# Side-chain substitutions in a minibinder directed at an SH3 domain-containing protein

An exposed stretch of protein backbone offers hydrogen bonds that water can satisfy just as well as a binder. A binder must therefore pair with it accurately while also covering the nonpolar side chains nearby. This was the problem posed by an SH3 domain-containing protein from Pseudomonadota, whose site combined an extended N-terminal segment with a largely hydrophobic patch. Every structure and effect reported here came from computation, not measurement.

Target sequence: MHYIFPDGTFVIATKSYQRFYDDPIVLKAGEAALPIGGKETDIEGWLWCRGDDGREGWVPESWLRQDGSRRIAIRDYNAIELSVASGDRLALIFSEGGYLFCRSREGETGWLPDGIMRLDAGN

Starting 84-residue binder: GEFTRLTAFGGALARILAEKLDVDDQEIIITIYPKSDGYDFELEYTHRDDGGEEEQRSVRFIDPDLTLSDEEKRAIIDRAIAAL

Predicted starting complex, target first:
Amino acid sequence: MHYIFPDGTFVIATKSYQRFYDDPIVLKAGEAALPIGGKETDIEGWLWCRGDDGREGWVPESWLRQDGSRRIAIRDYNAIELSVASGDRLALIFSEGGYLFCRSREGETGWLPDGIMRLDAGN
Amino acid sequence: GEFTRLTAFGGALARILAEKLDVDDQEIIITIYPKSDGYDFELEYTHRDDGGEEEQRSVRFIDPDLTLSDEEKRAIIDRAIAAL
């Protein structure tokens, strides 16, 4: 299942959040991601992967098709997170596995944990 | 929290819809429409006819009660299917 929101949907950060990874995995559709052992602990529905360029990061399982021991991205993917201050307002694009993919006022896109976000009521 | 309630509700509807229509629940797209005093849910699924043709179809639920029981969720899904 995929959860999407119509254009013009906004969220507000209820807490500050500092991203942890500055240069995580990026995949184009058709690129391989290698699931790496020892990452079964943190996020249900996500795999810790290494790309061909050596960058690593969390990738949603639903964005990967299986090809033997490899996973192939079915669409373009960037694992980058955003950093936000409490009260920041962002455009909401979609939700995946406890995270929101958002666009900042400056036009940057990235992931945020949904537990620190609320819908901007009425808009 | 809020997103957990919305995704749990939409996901429960999608699983019931998939069961009753015999479609893959992993392919269901759930659009959540926030409103000033509630939420609409739209569930999109792939219909396959006897000839193998695929068609995207959808059902929409206007401001459903997010506290509906499982039996009540099944009932609103049954009504939506009957209207197709």

In the starting model, the binder's first strand paired with the target's N-terminal segment, while its first helix set Phe3 against the patch. Each step was made on, and compared with, the best design so far, called the working design. Substituted residues always belong to the binder.

## Tryptophan in place of Phe3, leucine in place of Ile28 and Ile32

In the variant with tryptophan at position 3 and leucine at 28 and 32, predicted recognition of the target was poorer than in the starting design. Phe3, in the first helix, had lain against target Phe5, Val11, Leu100, Asp114, Met117, Arg118 and Leu119. The larger indole reached target Leu92 and hydrogen-bonded to the backbone of Asp114 and Met117, but neighbouring binder Glu2 lost hold of target Leu119. Both leucines kept their backbone pairing. The bulkier ring may have displaced the helix, although no substitution was tested separately, and none was kept.

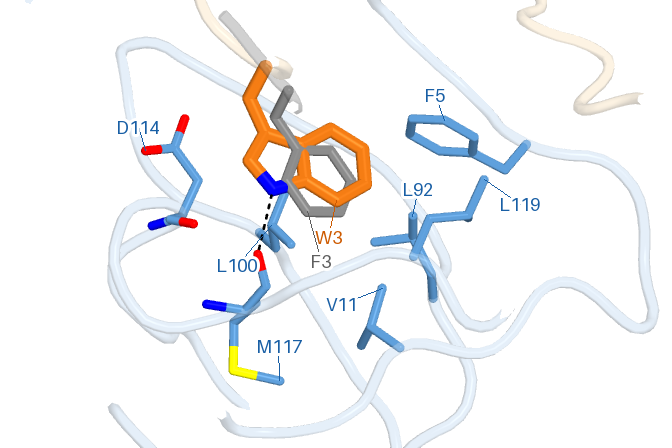
Tryptophan in place of Phe3 among target Phe5, Val11, Leu92, Leu100, Asp114, Met117 and Leu119, with the old side chain gray, the new one orange and target residues blue. The close-ups each come from a single predicted structure, whose polar contacts are dashed; some don't hold up in repeat predictions, and the text doesn't count them.

## Histidine in place of Lys35

Following the introduction of histidine in place of Lys35, the complex showed impaired predicted binding. Neither residue, in the first strand, made steady contact with the target. Binder Tyr39 gained a contact with target Leu119, which did not explain the decline. Lysine was retained.

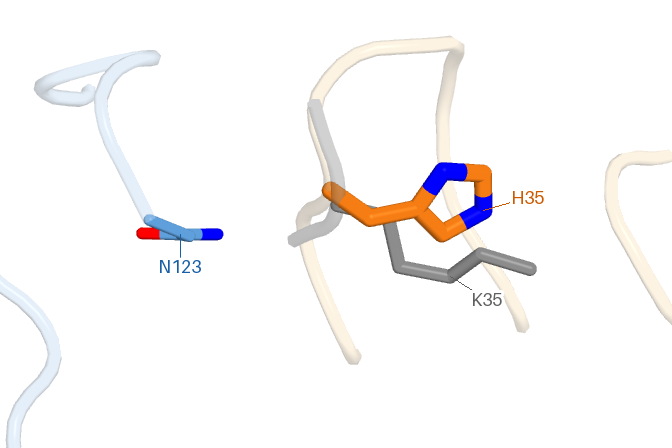
Histidine in place of Lys35, with target Asn123.

## Arginine in place of Lys35

With arginine in place of Lys35, predicted binding suffered. Arginine preserved the positive charge and likewise found no steady partner, so charge alone did not seem to account for the preference for lysine, which again stayed.

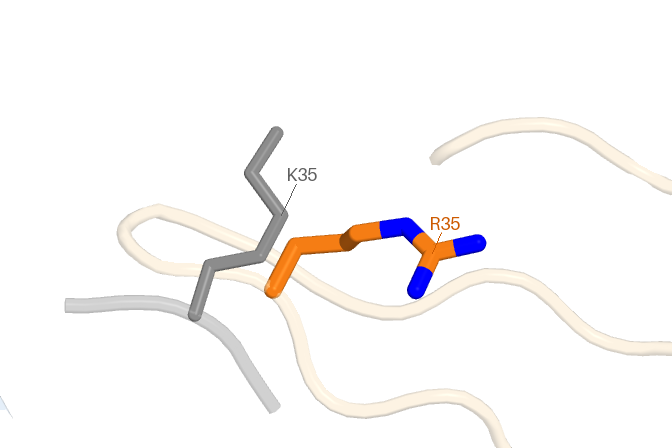
Arginine in place of Lys35, with no target residue close enough to be drawn.

## Asparagine in place of Leu84

In the variant with asparagine in place of Leu84, modelled recognition was better. Neither side chain at this C-terminal position engaged the target. Elsewhere, binder Gln26 gained hydrogen bonds to the backbone of target Ser62 and Leu64, but these had also appeared in the poorer tryptophan variant, so the cause remained unclear. This became the working design.

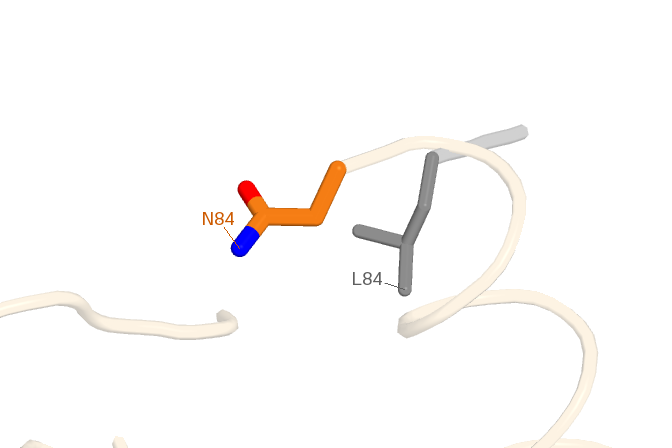
Asparagine in place of Leu84, with no target residue near enough to be shown.

## Valine in place of Ile29

The modelled complex suggested that valine in place of Ile29 loosened binding. Both β-branched residues suit a strand, and both rested on target Ile4. Valine is one carbon smaller and may have covered it less well in this background, though the contacts were unchanged. Isoleucine remained.

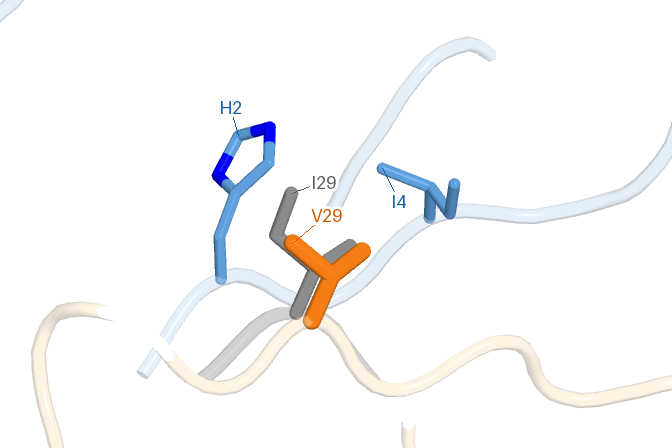
Valine in place of Ile29, beside target His2 and Ile4.

## Leucine in place of Glu2

When leucine was introduced in place of Glu2, predicted binding improved. At the start of the helix, glutamate had both leaned on target Leu119 and hydrogen-bonded to its backbone. Leucine kept only the packing, while binder Phe3 exchanged target Arg118 for Leu92. Nonpolar contact plausibly made up for the lost bond, and leucine was carried forward.

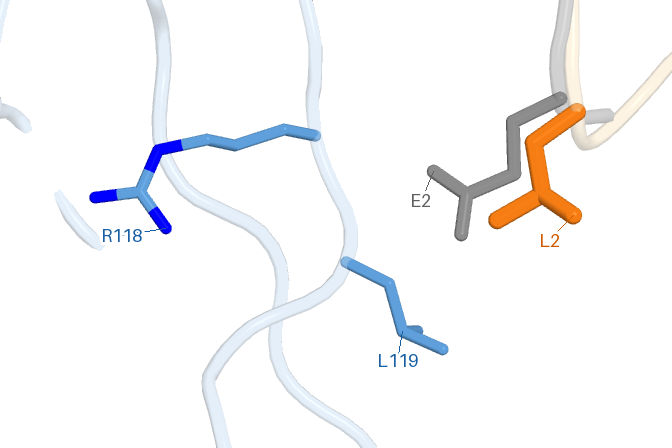
Leucine in place of Glu2, beside target Arg118 and Leu119.

## Methionine in place of Leu2, lysine in place of Glu27, glutamine in place of Tyr33

In the variant combining Met2, Lys27 and Gln33, predicted recognition was far poorer than in the working design, and no reliable binding mode emerged. Leu2 had covered target Leu119, Glu27 in the loop had grazed target Arg75, and Tyr33 in the strand had rested on target Pro6. Losing an aromatic partner for proline, or putting a positive charge near arginine, could each have been costly. Their effects could not be separated, and all three substitutions were discarded.

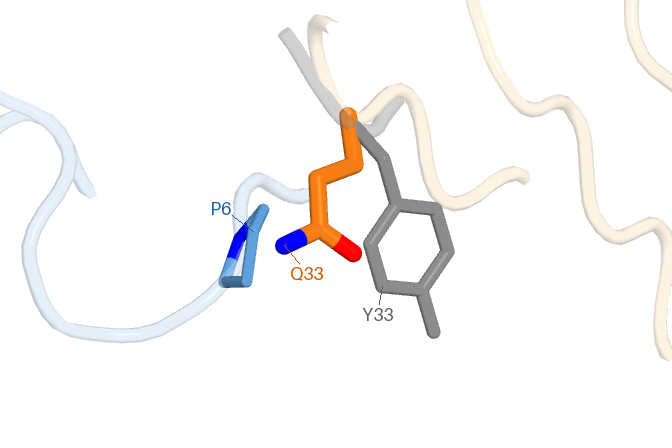
Glutamine in place of Tyr33 near target Pro6, with the variant laid onto the earlier design's pose.

## Leucine in place of Ile29, asparagine in place of Pro34, threonine in place of Lys35

Following the strand substitutions to Leu29, Asn34 and Thr35, predicted binding was severely impaired, and the binder could not be placed with confidence. Ile29 had contacted target Ile4, and Pro34 had touched both target Pro6 and Leu119, whereas Lys35 had no steady partner. Replacing a rigid, nonpolar ring with a small amide was one possible cause among the three. None was adopted.

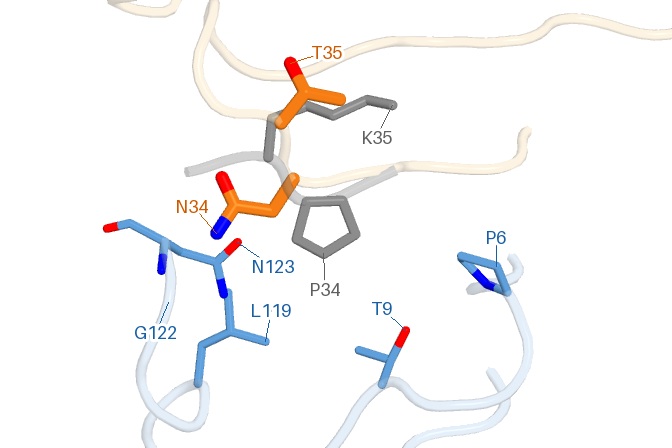
Asparagine in place of Pro34 and threonine in place of Lys35, laid onto the earlier design's pose near target Pro6, Thr9, Leu119, Gly122 and Asn123.

## Alanine in place of Gly10

With alanine in place of Gly10, predicted binding was essentially unaffected. This helical glycine had only brushed target Tyr3, and the added methyl group settled against it. There was apparently room for the group but little to gain, so glycine stayed.

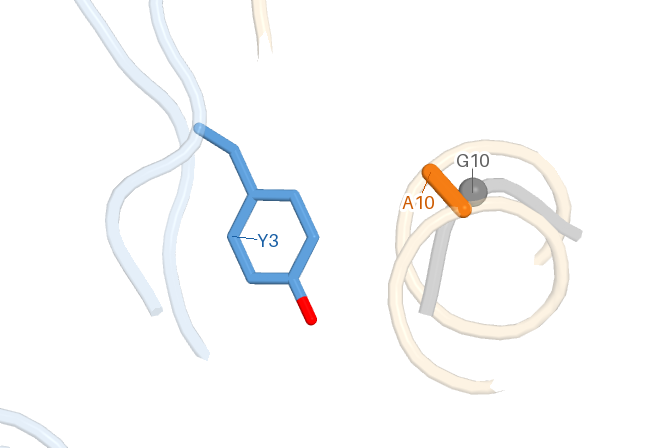
Alanine in place of Gly10, beside target Tyr3.

## Glutamate in place of Leu2 and Thr4, valine in place of Ile29

In the variant with glutamate at positions 2 and 4 and valine at 29, modelled recognition was better. Glu2 recovered its hydrogen bond to the backbone of target Leu119. Thr4, in the helix, had hydrogen-bonded to target Asp114, whereas Glu4 made no steady contact, and Val29 stayed on target Ile4. Binder Phe3 regained target Arg118, and the backbone of binder Gly11 bonded to target Tyr3, while the bonds from binder Gln26 disappeared.

Glu2 and Val29 had each been the less favored residue when compared singly, so the gain may have come from Glu4 or from the combination, perhaps through a reseated helix. All three entered the working design.

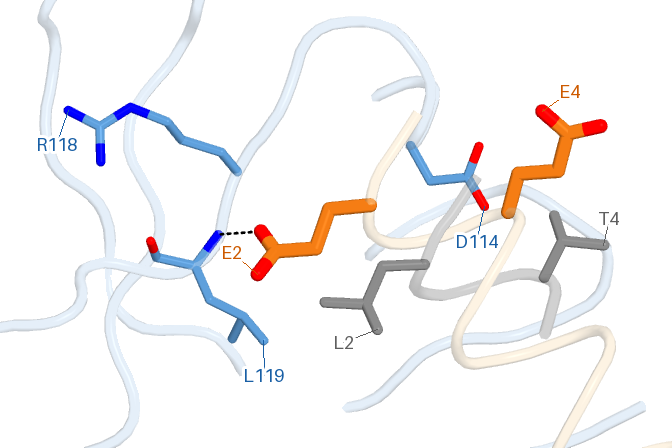
Glutamate in place of Leu2 and Thr4, near target Asp114, Arg118 and Leu119.

## Leucine in place of Ile30

The model suggested that leucine in place of Ile30 greatly loosened binding. From the paired strand, isoleucine had touched target Met1 and Tyr3. Leucine kept Tyr3 and the backbone bond to target Ile4 but lost Met1. Binder Gly11 and Arg15 also lost their respective contacts with target Tyr3 and Met1. Moving the side-chain branch seemingly disturbed the fit of the target's N-terminus against both strand and helix. Isoleucine was kept.

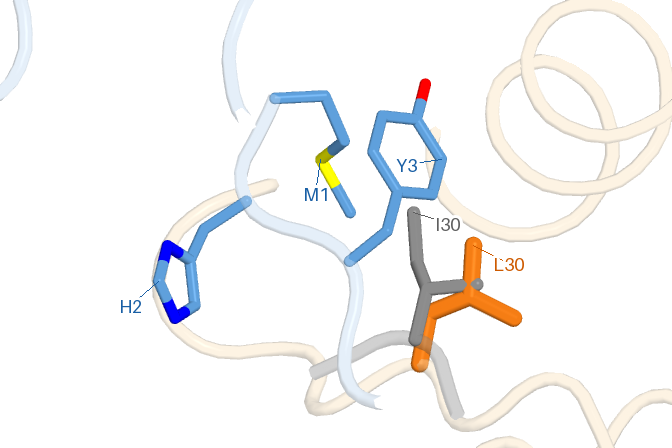
Leucine in place of Ile30, beside target Met1, His2 and Tyr3.

## Serine in place of Asp25

When serine was introduced in place of Asp25, predicted binding was left about the same. The loop aspartate had lain against target Met1, which the smaller serine scarcely reached. Neither that contact nor the charge appeared to matter much, and the working design was unchanged.

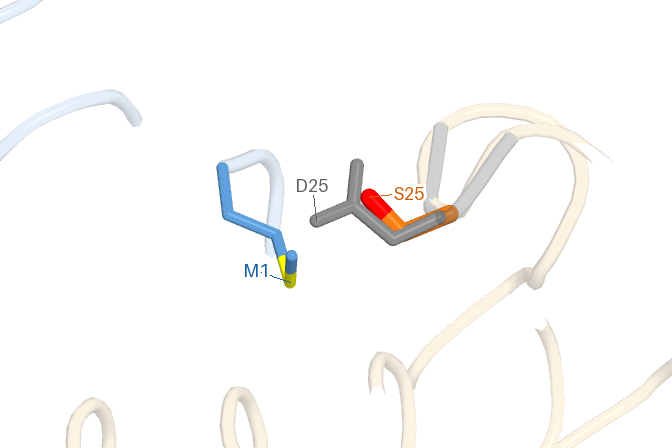
Serine in place of Asp25, beside target Met1.

## Glutamine in place of Ile32

In the variant with glutamine in place of Ile32, predicted recognition was much poorer, with no dependable model of the complex. Isoleucine had met the rings of target Tyr3 and Phe5 while its backbone paired with target Ile4. An amide would be poorly satisfied in these nonpolar surroundings and might also have weakened the strand. It was not kept.

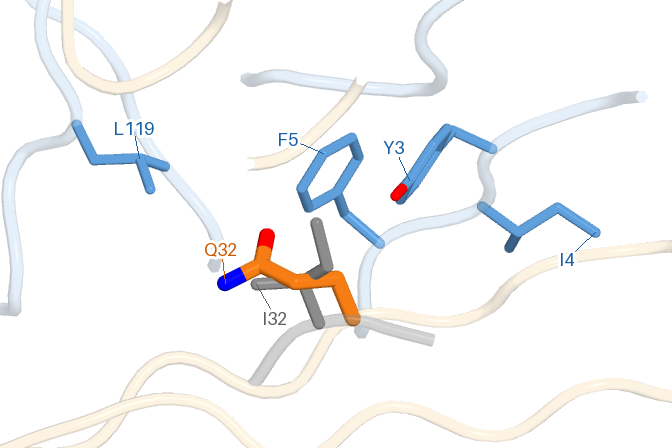
Glutamine in place of Ile32, among target Tyr3, Ile4, Phe5 and Leu119.

## Asparagine in place of Phe3

Following the introduction of asparagine in place of Phe3, predicted binding fell sharply and the binder's position became uncertain. The phenyl ring had occupied the patch around target Phe5, Val11, Leu92, Leu100, Met117 and Leu119. A short, polar side chain presumably could neither fill this space nor repay the cost of leaving water. Phenylalanine remained.

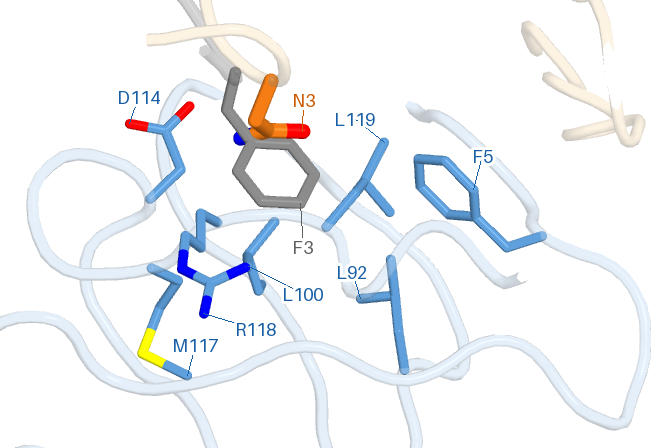
Asparagine in place of Phe3, among target Phe5, Leu92, Leu100, Asp114, Met117, Arg118 and Leu119.

## Valine in place of Glu2, alanine in place of Val29, methionine in place of Ile30

With Val2, Ala29 and Met30 together, predicted binding suffered heavily, and no credible arrangement was found. The original residues had engaged target Leu119, Ile4, and Met1 with Tyr3, respectively. The set removed a hydrogen-bonding side chain and two adjacent β-branched strand residues. Any of these losses might have been responsible, and the variant was set aside.

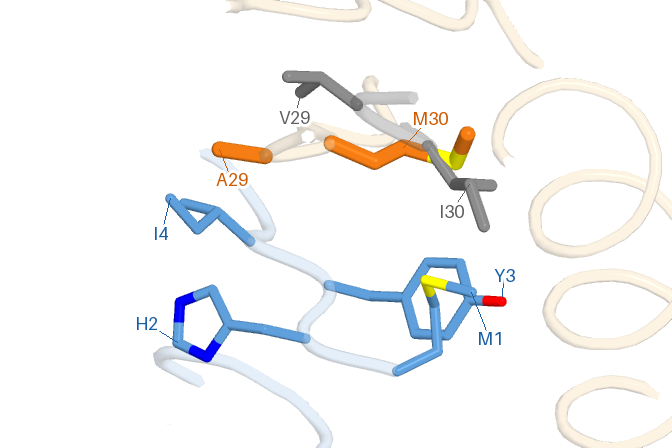
Methionine in place of Ile30 and alanine in place of Val29, along target Met1, His2, Tyr3 and Ile4.

## Aspartate in place of Tyr39

In the variant with aspartate in place of Tyr39, modelled recognition was far poorer and the complex was ill defined. Tyrosine had reached target Leu119 from the binder's second strand. A short carboxylate offers leucine little nonpolar surface and is unfavorable in strands, so either contact or fold may have been damaged. Tyrosine was retained.

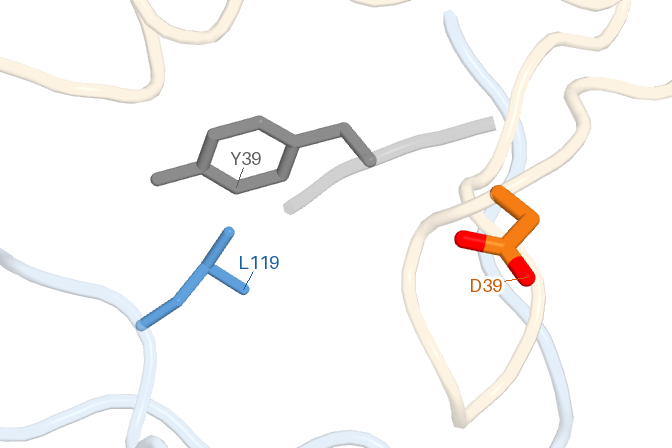
Aspartate in place of Tyr39 near target Leu119, with the variant laid onto the earlier design's pose.

## Alanine in place of Glu2

The modelled complex suggested that alanine in place of Glu2 loosened binding substantially. Both the packing and the hydrogen bond with target Leu119 vanished, and binder Arg15 lost target Met1. Since leucine had served here without a hydrogen bond, alanine's fault was probably insufficient reach. Glutamate stayed.

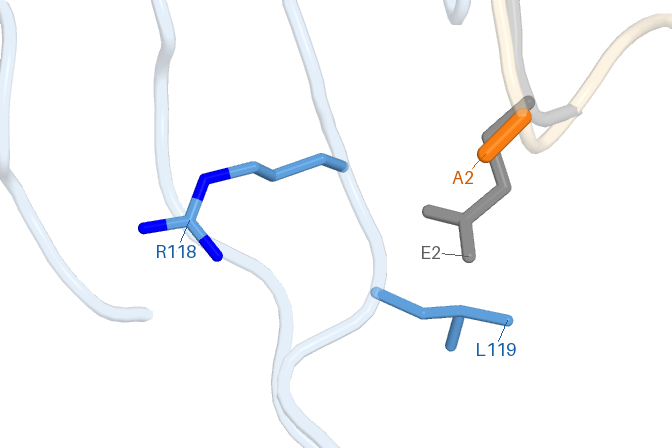
Alanine in place of Glu2, near target Arg118 and Leu119.

## Tyrosine in place of Glu2

When tyrosine was introduced in place of Glu2, predicted binding was greatly weakened, leaving no trustworthy pose. Tyrosine had ample length to reach target Leu119, but its broad, rigid ring may not have fitted where glutamate had packed and bonded. It was not adopted.

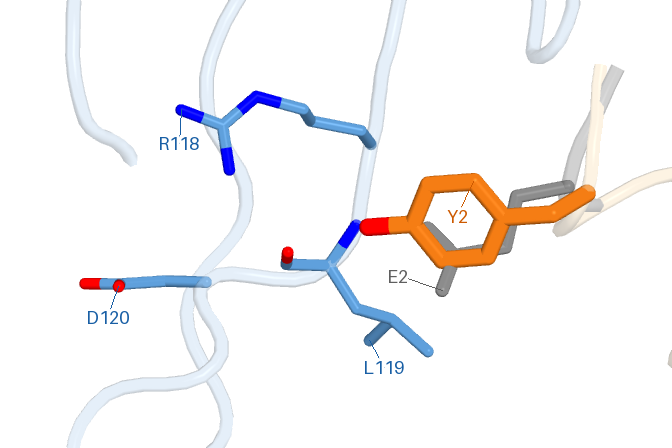
Tyrosine in place of Glu2, laid onto the earlier design's pose near target Arg118, Leu119 and Asp120.

## The final design and the preferences of the site

The best design overall arose at the tenth step. It carried glutamate in place of Thr4, valine in place of Ile29 and asparagine in place of Leu84, with Glu2 restored. Its interface was modelled with confidence, and its predicted binding was far better than at the start.

Final binder: GEFERLTAFGGALARILAEKLDVDDQEIVITIYPKSDGYDFELEYTHRDDGGEEEQRSVRFIDPDLTLSDEEKRAIIDRAIAAN

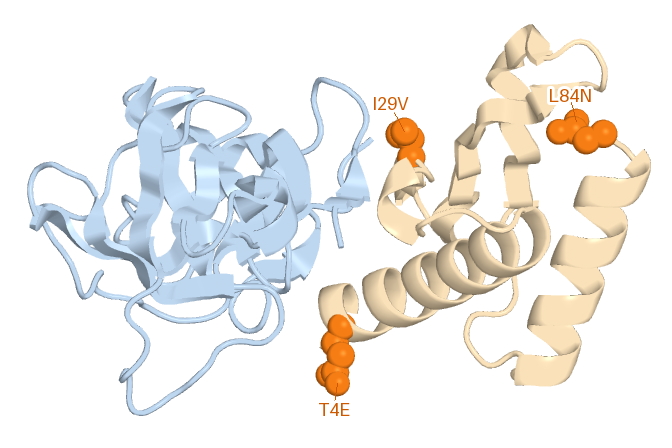
The final complex, with the target pale blue, the binder pale orange and the side chains that differ from the start as orange spheres.

The predictions favored two nonpolar anchors. One was binder Phe3 in the target's hydrophobic patch, where asparagine was very costly and tryptophan, tried only with other substitutions, brought no benefit. The other was the strand paired with target Ile4, with binder Ile30 against target Met1 and Tyr3, and binder Ile32 against target Tyr3 and Phe5. Shape mattered as well as hydrophobicity, since even leucine at position 30 was strongly disfavored.

Around target Leu119, the predictions favored binder Tyr39 and a medium-sized side chain at position 2, either glutamate or leucine according to background. Binder Tyr33 and Pro34 covered target Pro6 and were best left intact, although neither was tested alone. Positions 10 and 25 tolerated small changes, Val29 was favored only in combination, and Lys35 and Asn84 were preferred for reasons the contacts did not reveal. The substitutions to avoid, on these predictions, were polar residues at positions 3 and 32, aspartate at 39, and a very small or aromatic side chain at position 2.